The target is outer membrane protein P6 from a mine drainage metagenome, possibly just one domain of it: MVDNPGARVTLQGNTDPRGSREYNLGLGERRANSVEQAMEALGANADQFTVVSYGKERPVCNEMTEACWAKDRRVDIVYTKTE

The starting design is a 63-residue minibinder: PLSFTDRELLLILFEAALIFLKKNGSSPEMKEKFRSIFEKYAEDDKEAEADLNSFAKKISRIQ

Here is the predicted structure of the unmutated complex.
Amino acid sequence: MVDNPGARVTLQGNTDPRGSREYNLGLGERRANSVEQAMEALGANADQFTVVSYGKERPVCNEMTEACWAKDRRVDIVYTKTE
Amino acid sequence: PLSFTDRELLLILFEAALIFLKKNGSSPEMKEKFRSIFEKYAEDDKEAEADLNSFAKKISRIQ
């Protein structure tokens, strides 16, 4: 998968809606960055990763319940070709 | 595109780290490296605290 040096993997951090937009932007960034660090420690090539945070701006569930918030606390992994 | 909740991904990466350490030999330095990474991942997440404690227990058992 990542043995193609022209391929990129984008790690998109997302949070639930509690807290400020600025707080959640940072939280999403930290979580996606930690995923990258874990993959690098497992032997993945750091040059193929891009970290992006959407904070709370990309919800997949809009109810004010813990079950819904748990779905929004997520990392989306997107394989991106080099063009 | 793959989508994983933070808890799903944490647990997947925990298992991958355990397998990696068993296959490649574990050192105190590598054990601490993974512990530190996952601690940062789960910072401010009370649900992750039990998962981190479980991971710490499992990693301590690796020879």
């Amino acid at each position: 998968m990542v043995d193609n040096p022209g391929a990129r993997v984008t790690l998109q951090g997302n949070t639930d809606p509690r807290g400020s937009r600025e707080y959640n932007l940072g939280l999403g960034e930290r979580r996606a960055n930690s995923v990258e660090q874990a993959m690098e420690a497992l032997g993945a090539n750091a040059d193929q990763f891009t970290v992006v945070s959407y904070g709370k701006e990309r919800p997949v569930c809009n109810e004010m319940t813990e079950a819904c918030w748990a779905k929004d606390r997520r990392v989306d992994i997107v394989y991106t070709k080099t063009e | 595109p793959l989508s994983f909740t933070d808890r799903e991904l944490l647990l997947i990466l925990f298992e991958a780290a355990l397998i990696f350490l068993k296959k490649n030999g574990s050192s105190p330095e590598m054990k601490e490296k993974f512990r530190s990474i996952f601690e940062k991942y789960a910072e401010d997440d009370k649900e992750a605290e039990a998962d981190l404690n479980s991971f710490a227990k499992k990693i301590s058992r690796i020879q």

The site spans a helix and a neighboring strand on the target. The helix offers a hydrophobic patch, V35, A38 and L42, which the binder's first two helices cover. The strand pairs with the binder's short opening strand through the backbone of target V75 and I77. Nearby, target R30, R31 and R73 meet acidic binder side chains. All structures and binding outcomes here are computed rather than measured.

Q: What does L13R+D44Y, in the binder's first helix and a loop, do to the starting design?

A: It is predicted to impair binding severely. Binder L13 originally rests on target V35 and A38, while D44 hydrogen-bonds to target Y23 and forms a salt bridge with R30. The mutant has no reliable pose. Burying a charge and removing a salt bridge could both contribute.

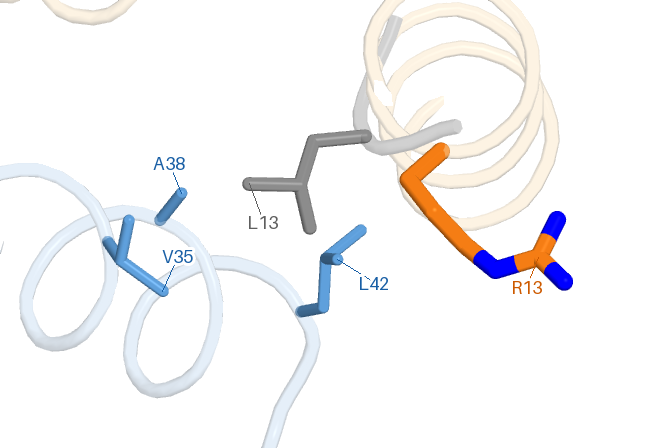
L13R overlaid on the earlier pose, with the old side chain gray, the new one orange, and target V35, A38 and L42 blue. The close-ups each come from a single predicted structure, whose polar contacts are dashed; the text counts only contacts that most of the models share.

Q: How about L2K+Y41F, in the binder's strand and second helix?

A: Predicted affinity is higher, making this the best design so far. Binder K2 keeps the backbone hydrogen bond to target I77, and F41 sits against target R31, S34 and V35 as tyrosine did. Binder D44 loses its salt bridge to target R30. Shedding a hydroxyl may suit the hydrophobic patch, but the contacts don't explain the gain.

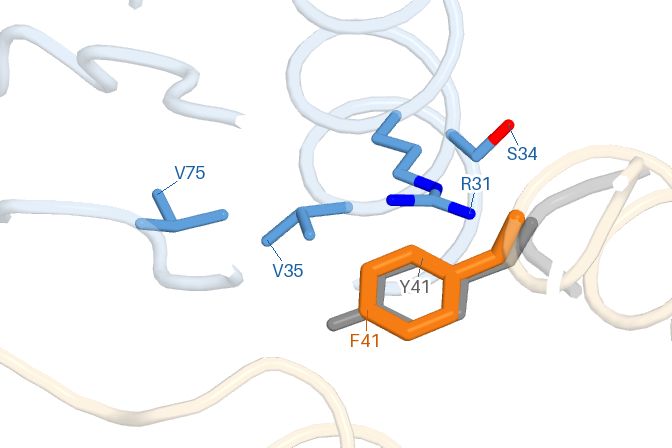
Y41F beside target R31, S34, V35 and V75.

Q: With K2 and F41 carried forward, what comes of T5S+I37N?

A: This design is expected to be a much weaker binder. Binder T5, in the strand, only grazes target A70, R73 and R74, whereas I37, in the second helix, nestles against target S34, Q37 and A38. No dependable pose emerges. Making binder position 37 polar seems the likelier cause, though the mutations aren't separated.

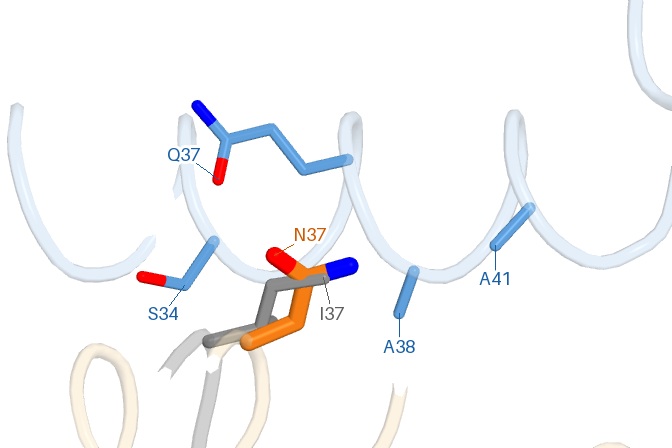
I37N with target S34, Q37, A38 and A41.

Q: What happens with T5D+A17K, in the strand and first helix?

A: Predicted affinity falls sharply. Both binder residues start at the margins, T5 near target R73 and R74, and A17 just reaching target L42. The mutant can't be placed with confidence. A lysine beside the hydrophobic patch may be costly, but such light contacts settle little.

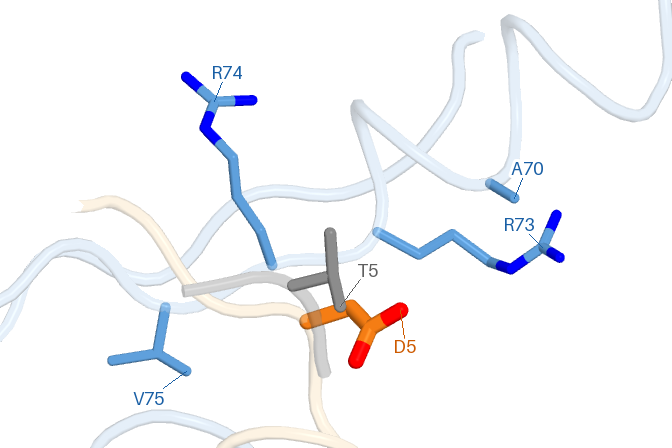
T5D near target A70, R73, R74 and V75.

Q: And A17L+F20I, both in the first helix?

A: The pair is predicted to impair binding greatly. Binder F20 leans on target L42, with A17 at the fringe of that contact, and the mutant finds no convincing pose. Both replacements are hydrophobic, so the trouble may be shape: extra bulk at 17, or a branched side chain replacing a flat ring at 20.

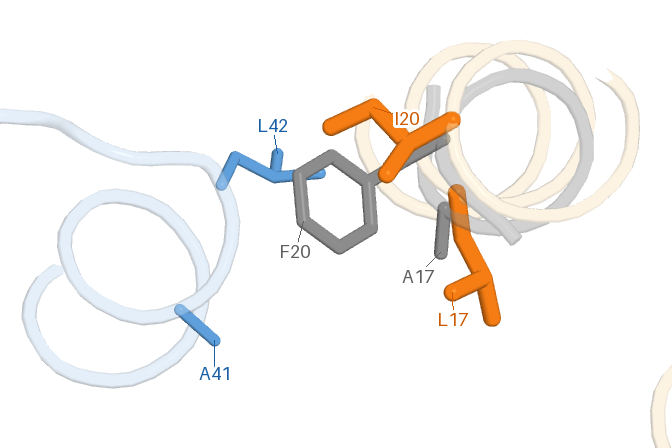
F20I and A17L overlaid on the earlier pose, by target A41 and L42.

Q: How does I37V+F41Y, in the second helix, fare?

A: A far weaker binder is expected. Binder I37 and F41 together cover the target helix from R31 to A38, and their replacements leave the pose uncertain. The starting design docks with Y41, which casts suspicion on the shorter valine, alone or combined with the restored hydroxyl.

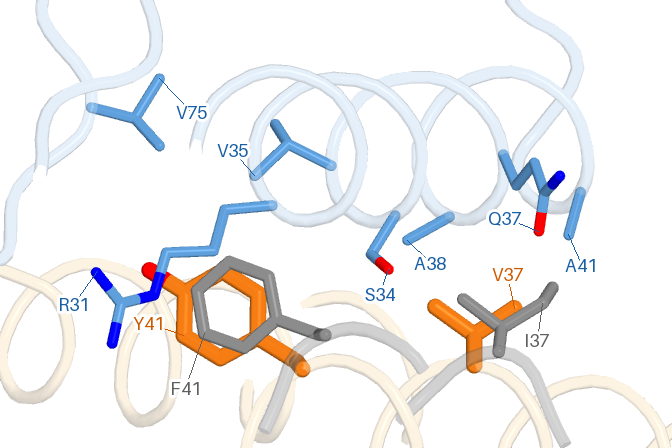
F41Y and I37V along target R31, S34, V35, Q37 and A38.

Q: What is the effect of T5D+L13V, in the strand and first helix?

A: Predicted affinity is much lower, and no trustworthy pose results. Valine may be too short to reach target V35 and A38 as binder L13 does. However, T5D, at the edge of the site near target R73, also appears in an earlier design that fares badly, so either mutation could be responsible.

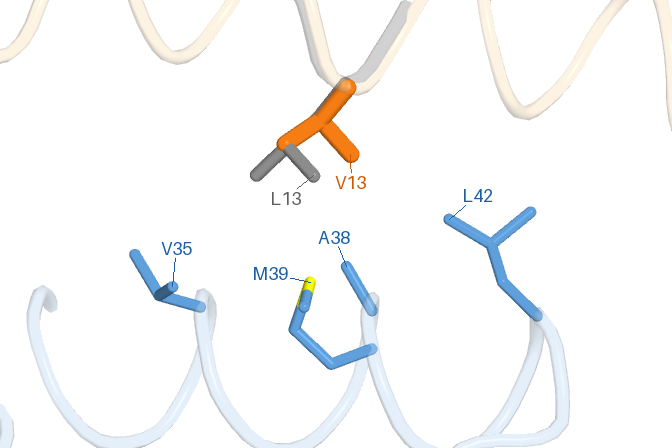
L13V overlaid on the earlier pose, with target V35, A38, M39 and L42.

Q: Where does K2I+D6A, in the strand and first helix, lead?

A: Predicted affinity is essentially unchanged, and the mutations aren't kept. Binder I2 and A6 preserve the backbone hydrogen bonds to target I77 and R73, which need no particular side chain. D6's salt bridge to target R31 and hydrogen bond to R74 disappear. A new salt bridge from binder D45 to target R73 may compensate.

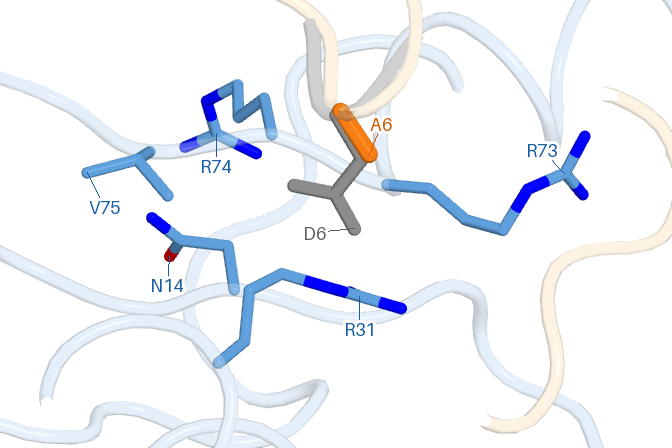
D6A among target N14, R31, R73, R74 and V75.

Q: What follows from A16L+F41A, in the first and second helices?

A: The result is expected to be a much weaker binder. Beforehand, binder A16 touches target L42 and F41 lies across target R31, S34 and V35. Afterward, the pose is unresolved. Cutting a ring down to a methyl group probably leaves a gap over the target helix, though the larger residue at 16 could also play a part.

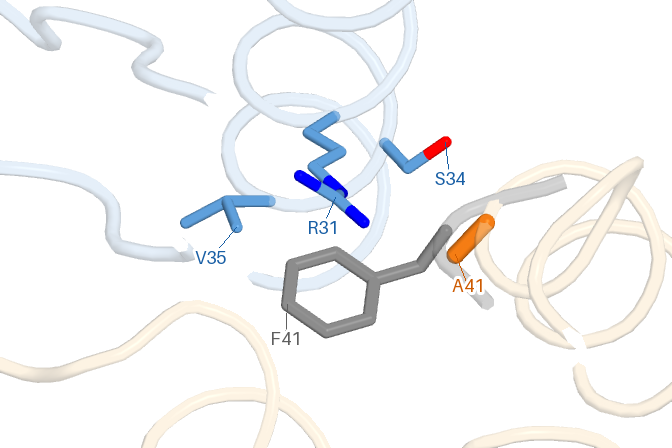
F41A facing target R31, S34 and V35.

Q: What about P1S+F20W, at the N-terminus and in the first helix?

A: This pair is predicted to improve binding and gives the new best design so far. Binder S1 settles against target V78, which proline only skims, and W20 retains the contact with target L42. Binder E43 and D44 also gain packing against target L27. The benefit could come from the terminus, the larger ring or these loop contacts.

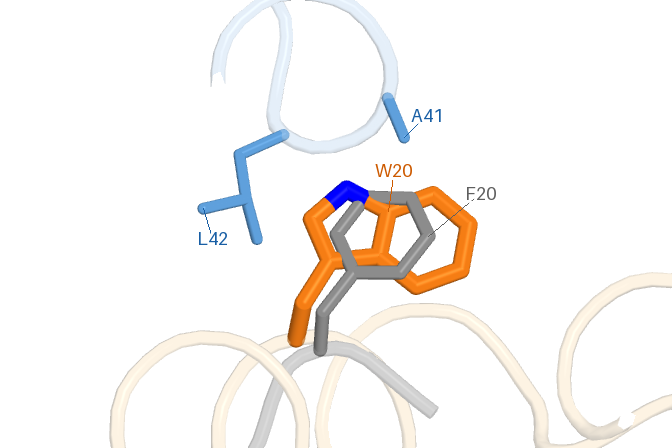
F20W next to target A41 and L42.

Q: With S1 and W20 carried forward, what does A16L+E47R do in the first and third helices?

A: Predicted affinity is far lower. Binder A16 starts against target L42, while E47 forms a salt bridge with target R73 and sits near the like charge of target E66. The mutant has no clear placement. Arginine could repel R73, or leucine could crowd the space around L42, which binder W20 also occupies.

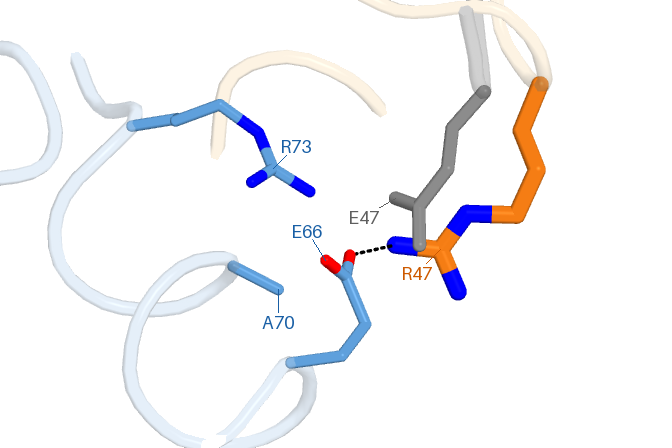
E47R with target E66, A70 and R73.

Q: How does L13I+I37M+F41L+E43K, spread over the first two helices and the following loop, turn out?

A: It is predicted to impair binding heavily, leaving no credible pose. Binder L13, I37 and F41 all press on the target helix around V35 and A38, and their replacements stay hydrophobic but change shape. E43K turns a salt-bridge partner of target R30 into a like charge. Poorer fit and repulsion are both plausible causes.

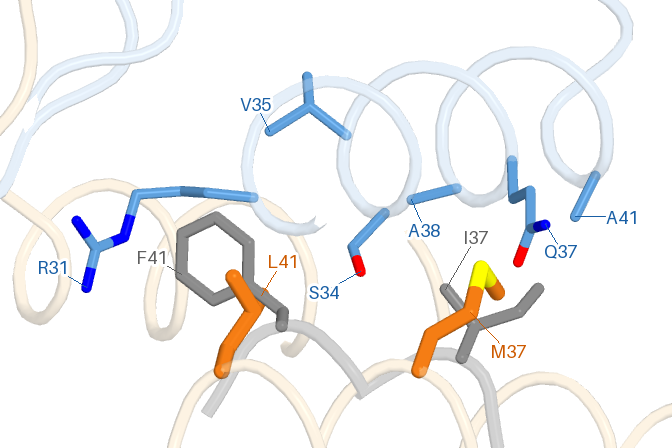
I37M and F41L along target R31, S34, V35, Q37, A38 and A41.

Q: What comes of M30K+E47R, in the second and third helices?

A: A much weaker binder is expected. Binder M30 brushes target A41, whereas K30 makes no lasting contact. Binder R47 only grazes target R73, without the former salt bridge. Binder E43 also loses its hold on target L27, R30 and R31, although D44 picks up a salt bridge to R30. The thinner network around these arginines may account for the drop.

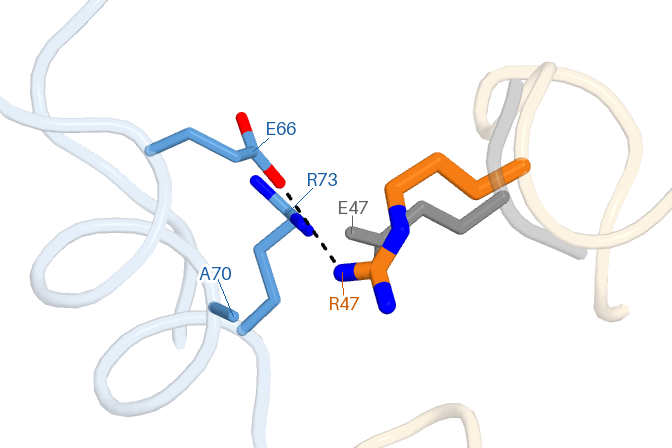
E47R near target E66, A70 and R73.

Q: And K40D+E47R, in the same two helices?

A: Predicted affinity drops steeply. Binder K40 lightly touches target S34 and Q37, while D40 reaches only S34. Binder R47 trades the salt bridge with target R73 for one with target E66. Elsewhere, binder L9 comes away from target V35, and binder E43 from target L27. The new charge pair may be poor compensation for that lost packing.

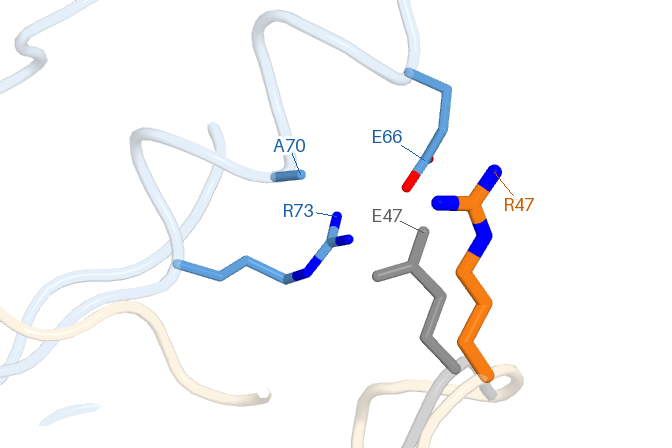
E47R beside target E66, A70 and R73.

Q: What happens with D6A+E47R, in the first and third helices?

A: The combination is predicted to impair binding substantially. Binder A6 keeps its backbone bond to target R73 but gives up the salt bridge to target R31 and the hydrogen bond to R74. Binder R47 pairs with target E66, yet lies close to the positive R73. Since D6A is tolerated alongside K2I, the cost may come from R47 or from removing both acids at once.

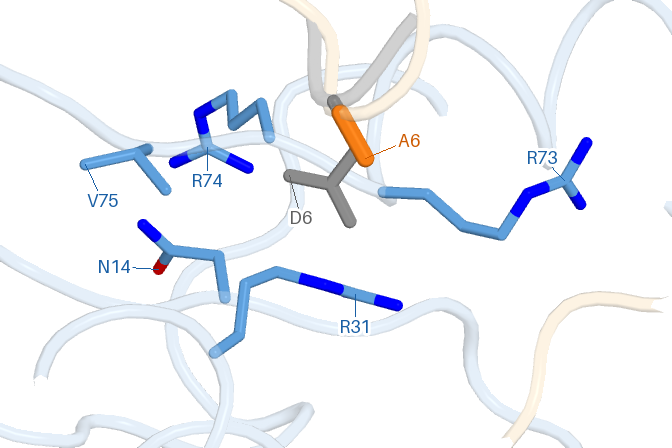
D6A with target N14, R31, R73, R74 and V75.

Q: What is the effect of L9M+A16L+W20F+E47R, in the first and third helices?

A: Predicted affinity is higher, and this becomes the best design so far. Binder M9 keeps leucine's contacts with target V35 and V75 and extends to I77. Binder L16 and the restored F20 both rest on target L42. Binder R47 has no salt bridge and sits near the like charges of target R18 and R73, so better hydrophobic packing may outweigh an awkward charge. Leucine at 16 may also work here because F41 is intact and the ring at 20 is smaller than tryptophan. No single mutation can take the credit.

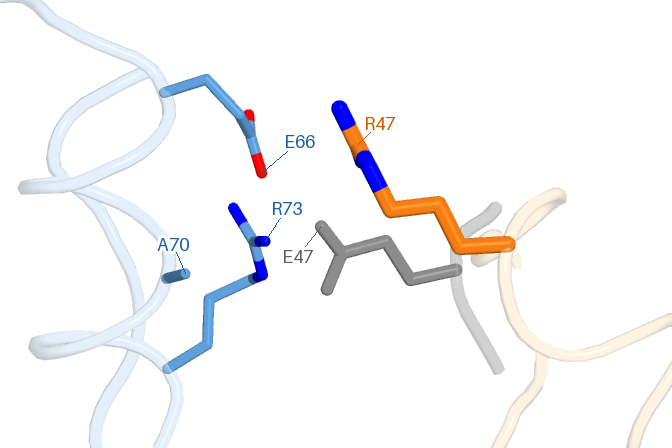
E47R alongside target E66, A70 and R73.

That last design is the best overall. It differs from the start by P1S+L2K+L9M+A16L+Y41F+E47R, has a confidently predicted interface, and is expected to be a far stronger binder than the starting design.

Its sequence is: SKSFTDREMLLILFELALIFLKKNGSSPEMKEKFRSIFEKFAEDDKRAEADLNSFAKKISRIQ

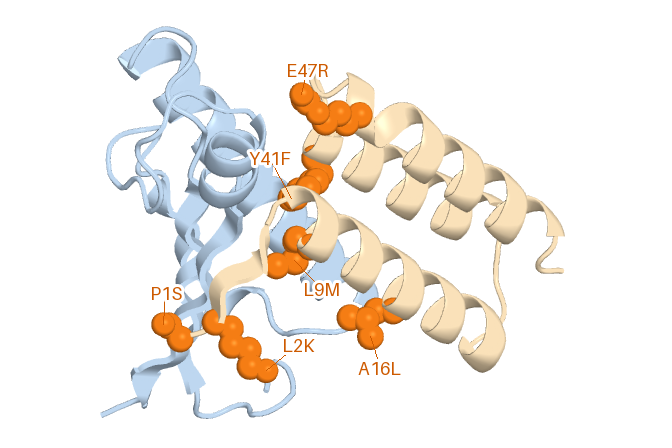
The final complex, with the target pale blue, the binder pale orange, and side chains that differ from the start as orange spheres.

So what does this target want? The predictions favor a binder strand paired with target V75 and I77, next to a closely fitted hydrophobic surface over V35, A38 and L42. Binder positions 2 and 4 supply the backbone pairing, which survives with leucine, lysine or isoleucine at 2. The favored surface has methionine at 9, leucines at 13 and 16, an aromatic ring at 20, isoleucine at 37 and phenylalanine at 41. Binder F4 and F34 add packing but are never varied.

Designs with charged, polar or smaller residues at binder positions 13 and 37, alanine at 41, or larger residues at 17 all fare poorly in the predictions, though always alongside other mutations. At the rim, binder D6 suits target R31 but appears dispensable in one setting. Positive charges at binder positions 43 and 47, near the target's arginines, are best treated with caution: R47 accompanies a predicted gain only when the first helix is repacked as well.